Review of a nanobody against an Algimonas MmcQ/YjbR family protein

The starting design was a 116-residue nanobody (VHH) set against the helices and loops of an MmcQ/YjbR family DNA-binding protein from Algimonas. Every structure and every verdict on binding here came from computation, not measurement. Numbering is sequential along each chain, rather than by an antibody scheme.

Target: MSVNTTTSDAHVHTVAIALTSAFMTEQWMGSHVYKVGDAERFKMFAILSPGQSKLTLKTASPDIADLLIQAGVAERNAHLPRGGWVALKLDLLSPDDVSERLTASHALVAATLPKVIQKKFGLD

Starting design: QVQLVESGGGLVQPRGSLRLSCAASGFTVSDYIVSWYRQAPGKEREMVSTISSNGRYTNYSDSVKGRFTISRDNAKNTVYLHMNSLKPEDTAVYYCNAMLGDSNPWGQGTQVTVSS

Modelled complex:
Amino acid sequence: MSVNTTTSDAHVHTVAIALTSAFMTEQWMGSHVYKVGDAERFKMFAILSPGQSKLTLKTASPDIADLLIQAGVAERNAHLPRGGWVALKLDLLSPDDVSERLTASHALVAATLPKVIQKKFGLD
Amino acid sequence: QVQLVESGGGLVQPRGSLRLSCAASGFTVSDYIVSWYRQAPGKEREMVSTISSNGRYTNYSDSVKGRFTISRDNAKNTVYLHMNSLKPEDTAVYYCNAMLGDSNPWGQGTQVTVSS
Repeated sequence: MSVNTTTSDAHVHTVAIALTSAFMTEQWMGSHVYKVGDAERFKMFAILSPGQSKLTLKTASPDIADLLIQAGVAERNAHLPRGGWVALKLDLLSPDDVSERLTASHALVAATLPKVIQKKFGLD
Repeated sequence: QVQLVESGGGLVQPRGSLRLSCAASGFTVSDYIVSWYRQAPGKEREMVSTISSNGRYTNYSDSVKGRFTISRDNAKNTVYLHMNSLKPEDTAVYYCNAMLGDSNPWGQGTQVTVSS
């Protein structure tokens, strides 16, 4: 066990579902899709493709997404080409780095929910 | 909050060397990806080098590959950029960043000037 431990799918799951009003559904042939809101009004903030060591999430801006891709630690997700989304290469990131990015993606996406939903769940 | 502070820039002659430092406070540098970027006047910020949080991956832009080396000293909580064989084209303000958005705003950078 070293400080250079790679991030596991279980770590991603544990962190993501602990975020305010977060829940997960299995979609797209076994992907774990993490959503914020409730069953009626929600938005996706992360996608974990089990066995592929890739985590798709929203970054602060298209510029940050481009910087991560230039750095070689992320790729574009073809299904989410706009809005600052990237597919992070989990085997290059520590659990703390991933936790920070999951928390940020959740907050960014939650801010786009209707204000009624944000107030209902304390997301504002 | 995460703060990365750049230092070590200066005026150097062509073919000279410099070592830039990226000192972290508010977090442990080995827990995050850290990249060096640079920006010359009138140009967009561009990637120079990256070290992954687990230390197993380093990356370099084509323009600096073979001349620059990124390294990390965990005891000093610092990432370094060792720059050799400097060219006038390397003149820029150099920034380090973990690409975390508002949690890690850009610092002031450190100026590197390579005289021609």

The binder's CDR2 lay along target residues 91 to 94, hydrogen bonding to their backbone through Ser53 and Asn54. Binder Ile33 and Tyr57 covered a hydrophobic patch formed by target Val73, Leu92 and Leu93, while Met99 of CDR3 and the framework's Tyr37, Met47 and Trp106 rested on the target helix carrying Leu67. In CDR1, Asp31 and Tyr32 faced the target's acidic Asp96, Asp97 and Glu100. This design served as the first lead.

Relative to it, I33L with Y57I was predicted to make the interaction far weaker. Both mutations reshaped the side chains covering the hydrophobic patch, and the second removed an aromatic ring. No reliable pose emerged, which suggested that hydrophobicity alone was not enough at one or both sites.

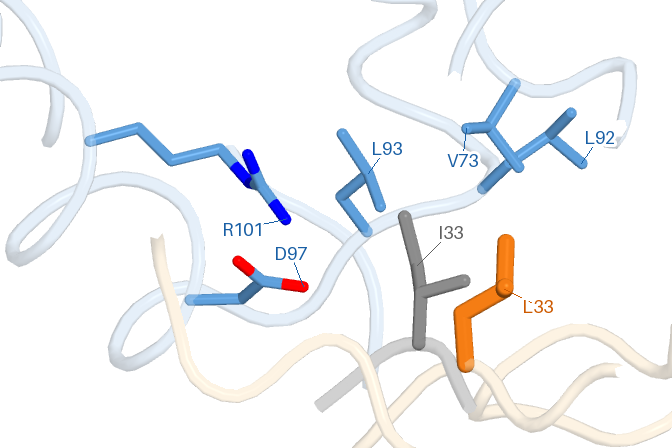
I33L near target Val73 and Leu93, with the old side chain gray, the new one orange and target residues blue. Each close-up shows one of several predicted models, with close polar atoms joined by dashes; the description keeps to bonds found in a majority of the models.

N54S with L100D was judged likely to be very detrimental to binding, and this candidate could not be placed with confidence either. Binder Asn54 had bonded to the backbone of target Asp91, which serine may be too short to reach. Binder Leu100 had leaned on target Glu100 and Arg101, where the glutamate might repel an aspartate.

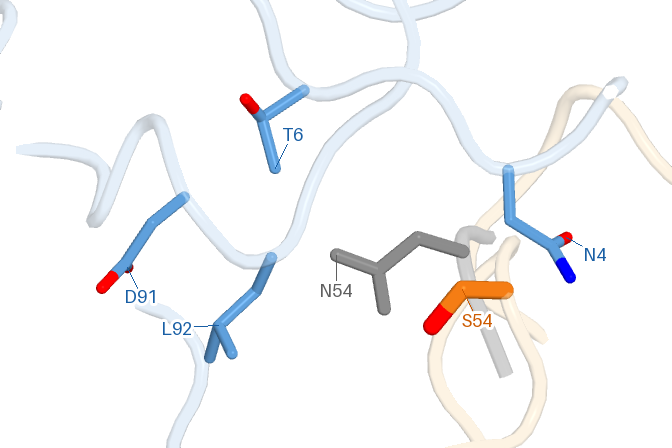
N54S, laid onto the earlier pose, near target Asn4, Asp91 and Leu92.

The predicted effect of D31S with Y32R was to strengthen binding. Binder Ser31 kept the backbone hydrogen bond to target Ser94 while removing a negative charge beside target Asp96, and binder Arg32 replaced the tyrosine's packing with a salt bridge to target Glu100. Elsewhere, binder Ser30 met target Val3, and binder Ser103 lost its bond to target Glu100. Both mutations plausibly suited the acidic surface, and they were carried forward together in the current lead.

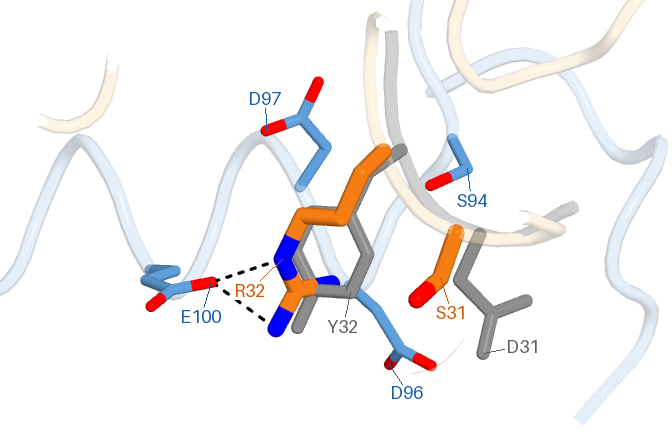
D31S and Y32R with target Ser94, Asp96, Asp97 and Glu100.

Adding R32P and Y57W to the current lead was expected to weaken binding. Proline gave up the salt bridge, while tryptophan covered the same target residues as the tyrosine had. The pose shifted, and binder Ser31 and Tyr37 lost their hydrogen bonds to the target. The missing charge, a constrained backbone or the larger ring could each have contributed.

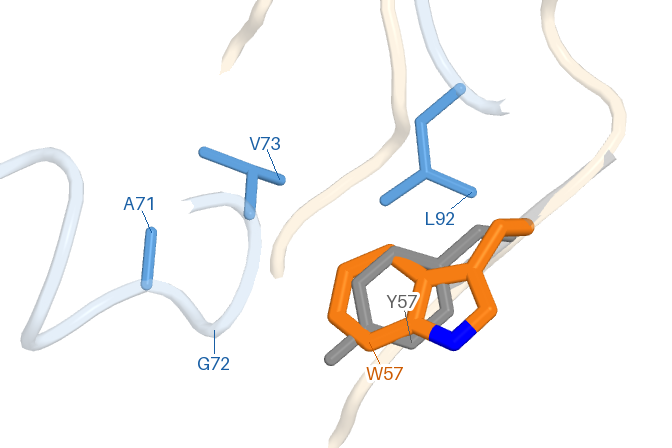
Y57W with target Gly72, Val73 and Leu92.

The candidate carrying S30K and G101R was compared with the current lead, and its modelled binding was worse. Lysine lost the serine's contact with target Val3. Binder Gly101 had only grazed target Ala60 and Ile64; the arginine lay against target Glu100 but formed no salt bridge, and the hydrogen bonds from binder Ser31 and Tyr37 went again. Simply adding positive charge was apparently insufficient.

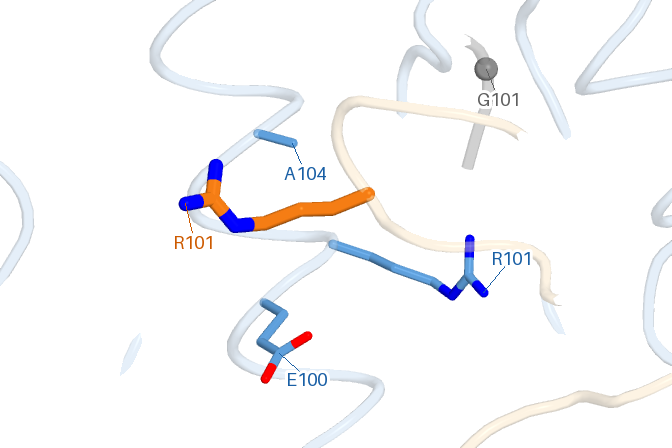
G101R near target Glu100, Arg101 and Ala104, with the old binder laid onto the new pose.

Relative to the current lead, S31R with Y57R made the computed interaction weaker. Binder Arg31 gained a salt bridge to target Asp96, but binder Arg57 no longer covered target Gly72 and Val73 and sat close to target Lys89. Lost packing and like-charge repulsion may have outweighed the new bridge.

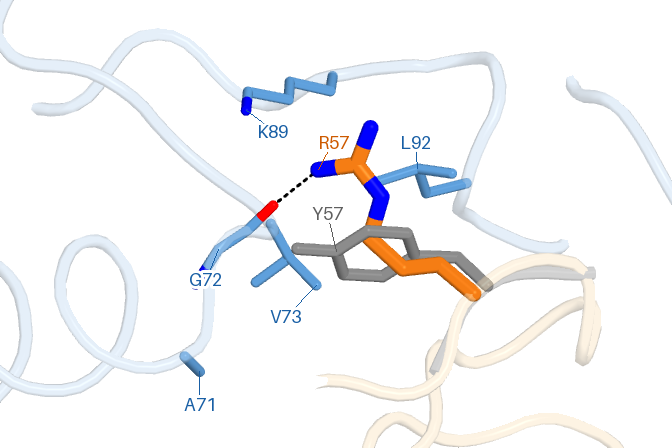
Y57R with target Gly72, Val73, Lys89 and Leu92.

T50D with G101Q was predicted to be severely detrimental to binding. No dependable pose was available to explain why. Binder Thr50 had sat against target Ala71, where burying a carboxylate could be costly, and glutamine added bulk where CDR3 had had a flexible glycine.

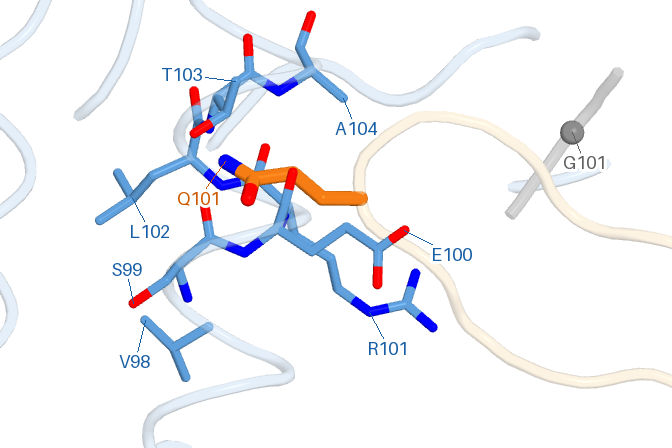
G101Q, laid onto the earlier pose, near target Glu100, Arg101 and Ala104.

The modelled effect of I33E with N54I was to weaken binding greatly. The pose was again uncertain. Glutamate put a charge where binder Ile33 had touched target Val73 and Leu93, and isoleucine could not reproduce the side-chain hydrogen bonds from binder Asn54 to target Thr6 and Asp91. Either mismatch could have been responsible.

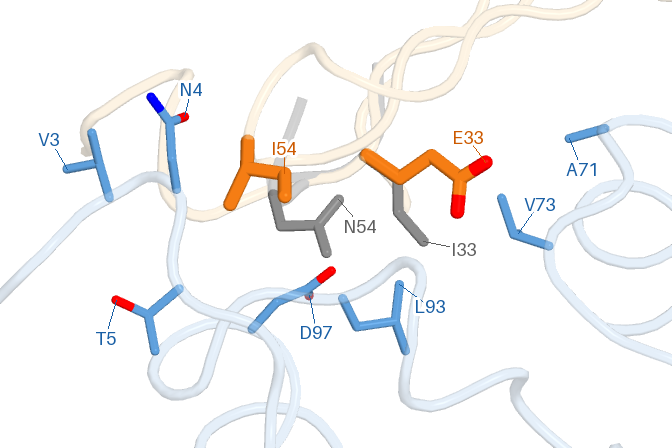
N54I and I33E, laid onto the earlier pose, near target Asn4, Val73 and Leu93.

Adding S35G and M99L was expected to tighten binding. Binder Ser35 had only brushed target Ala71, and glycine made no lasting contact. Binder Leu99 left target Ala71 but kept the methionine's packing on target Leu67 and Leu68 and its backbone bond to target Arg101. The gains lay elsewhere: binder Thr50 and Gly101 bonded to the backbones of target Ala71 and Ala60, respectively, and binder Asp102 reached target Ala104. The loops may have settled better, although binder Ser31 and Tyr37 lost hydrogen bonds and binder Tyr57 left target Val73. Both mutations joined the current lead.

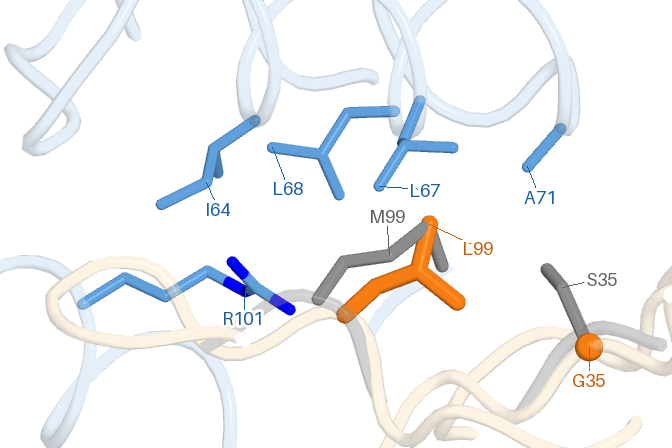
M99L and S35G with target Leu67, Leu68, Ala71 and Arg101.

The candidate with S30F and N54L was set against this new lead, and its predicted binding was worse. Phenylalanine found no stable partner where serine had skimmed target Val3. Leucine still touched target residues 92 to 94 but lacked the asparagine's hydrogen bonds, and binder Ser52 and Ser53 lost contacts with target Leu92, suggesting a looser CDR2.

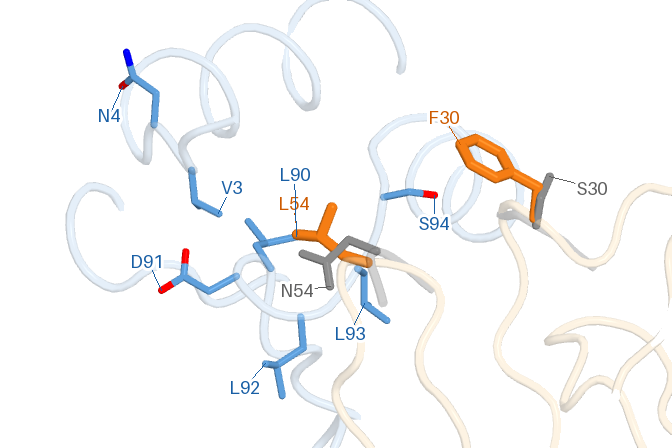
N54L and S30F with target Val3, Asp91, Leu92 and Ser94.

Relative to the current lead, I33E with G101E made the predicted interaction far weaker, and no trustworthy pose was found. A charge again replaced the isoleucine on the hydrophobic patch, while the glycine that had bonded to target Ala60 gained a side chain. Extra acids may also have been unwelcome near the acidic helix.

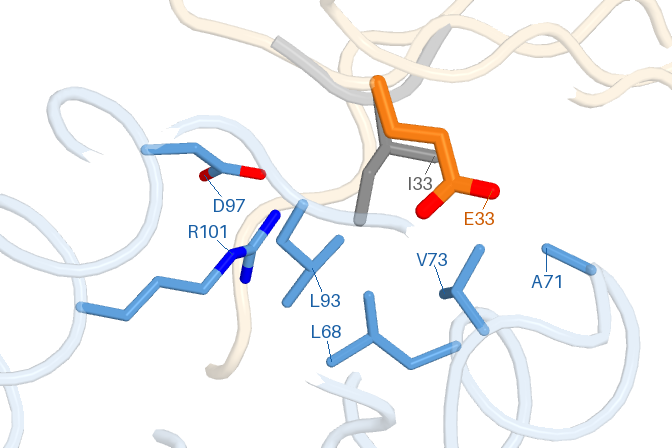
I33E, laid onto the earlier pose, near target Val73, Leu93 and Asp97.

Y57W with L100F was computed to be highly detrimental to binding. Tryptophan added target Ala71 and Val73 to the tyrosine's contacts, and phenylalanine, like the leucine before it, scarcely reached the target. Binder Ser52 lost its hydrogen bond to target Leu92, but the contacts did not explain so large a drop.

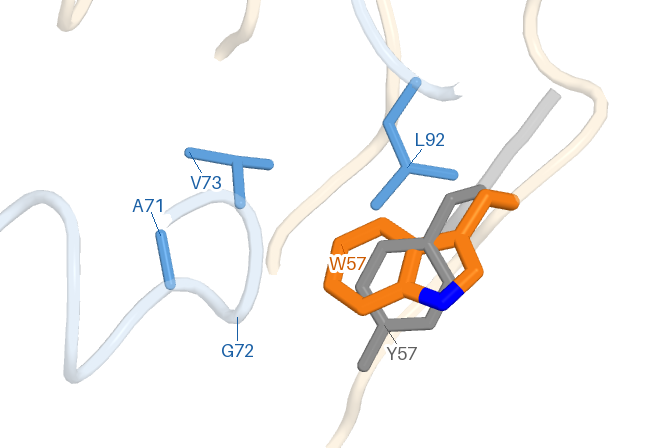
Y57W with target Ala71, Gly72, Val73 and Leu92.

The predicted effect of R32Y with N54D was to leave binding about as it was. Tyrosine traded the salt bridge for packing on target Asp97 and Glu100, and aspartate exchanged the asparagine's contacts for a hydrogen bond and packing with target Thr5. In the shifted pose, binder Ser31 bonded to target Ser94 and Asp96, perhaps offsetting bonds lost by binder Thr50 and Ser52. The current lead was retained.

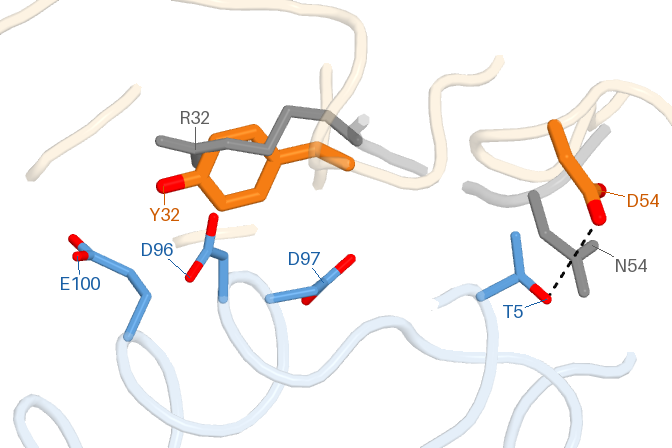
N54D and R32Y near target Thr5, Asp97 and Glu100, with the old binder laid onto the new pose.

Adding I33Q and G101H was expected to make binding weaker. Glutamine kept the isoleucine's contact with target Val73 but not Leu93. Histidine lay on target Glu100, Arg101 and Ala104 without the glycine's bond to target Ala60, and binder Thr50 and Ser53 also lost bonds to the target backbone. The new packing seemed not to repay these losses.

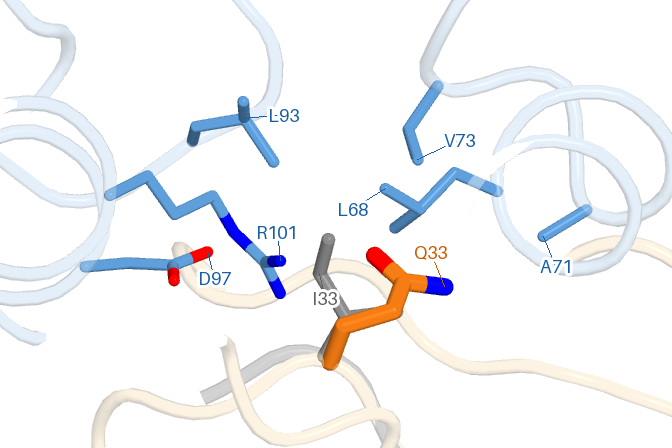
I33Q with target Val73, Leu93 and Asp97.

The candidate bearing S53Q and N54K was weighed against the current lead, and its computed binding was far worse. The original pair had made a web of hydrogen bonds to target Asp91, Leu92, Ser94 and Asp97. Glutamine merely touched target Ser94, lysine turned to target Val3 and Thr5, and binder Ser52 and Asn59 lost their hydrogen bonds too. The longer side chains probably could not fit this close approach.

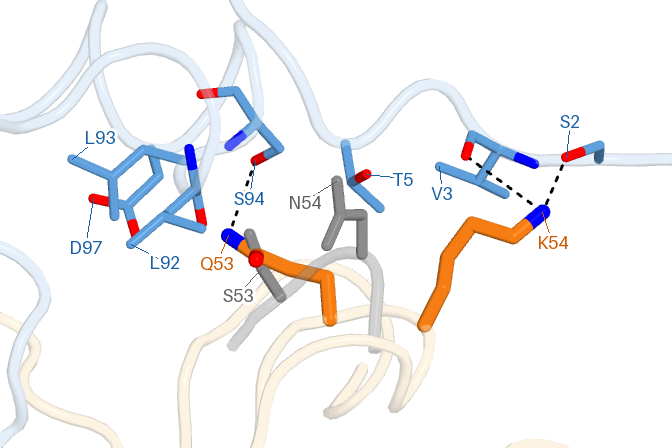
N54K and S53Q near target Val3, Thr5, Leu92 and Ser94, with the old binder laid onto the new pose.

Relative to the current lead, Y57F with N59D made the modelled interaction far weaker. Phenylalanine preserved the packing on target Gly72 and Leu92, but aspartate lost the asparagine's bond to the backbone of target Ala71, and CDR3 lost contact with target Ala60, Ile64 and Ala104. Aspartate's lack of a side-chain donor was a plausible cause, though neither mutation was tried alone.

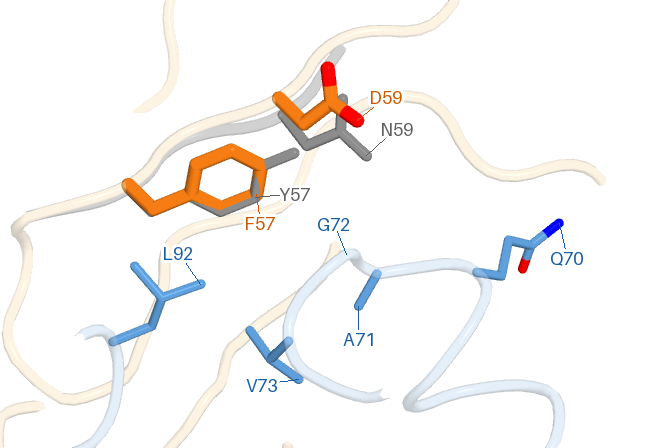
Y57F and N59D with target Ala71, Gly72 and Leu92.

The best design overall carried D31S, Y32R, S35G and M99L. It was predicted to bind far better than the starting design, with a confidently modelled interface.

Final design: QVQLVESGGGLVQPRGSLRLSCAASGFTVSSRIVGWYRQAPGKEREMVSTISSNGRYTNYSDSVKGRFTISRDNAKNTVYLHMNSLKPEDTAVYYCNALLGDSNPWGQGTQVTVSS

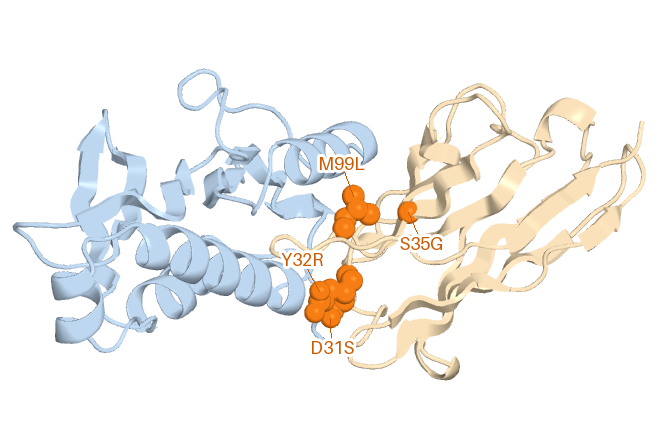
The final complex, with the target pale blue, the binder pale orange and the side chains that differ from the start as orange spheres.

Because mutations came in pairs, preferences at single positions remain inferences. The predictions favored a binder with small polar side chains at Thr50, Ser52, Ser53, Asn54 and Asn59, hydrogen bonding to the target backbone around Ala71 and Leu92. They favored binder Ile33 and Tyr57 on the hydrophobic patch, and binder Leu99, accompanied by Gly35, on target Leu67 and Leu68. Beside the acidic helix they favored neutral Ser31 with Arg32 in the binder, although Tyr32 with Asp54 did about as well in a shifted pose. Every candidate that replaced binder Ile33, Tyr57, Leu100 or Gly101 fared worse. The predictions also argued against long or hydrophobic side chains at the CDR2 tip, acids at binder positions 33, 50 and 59, and added bulk, even where it brought new contacts.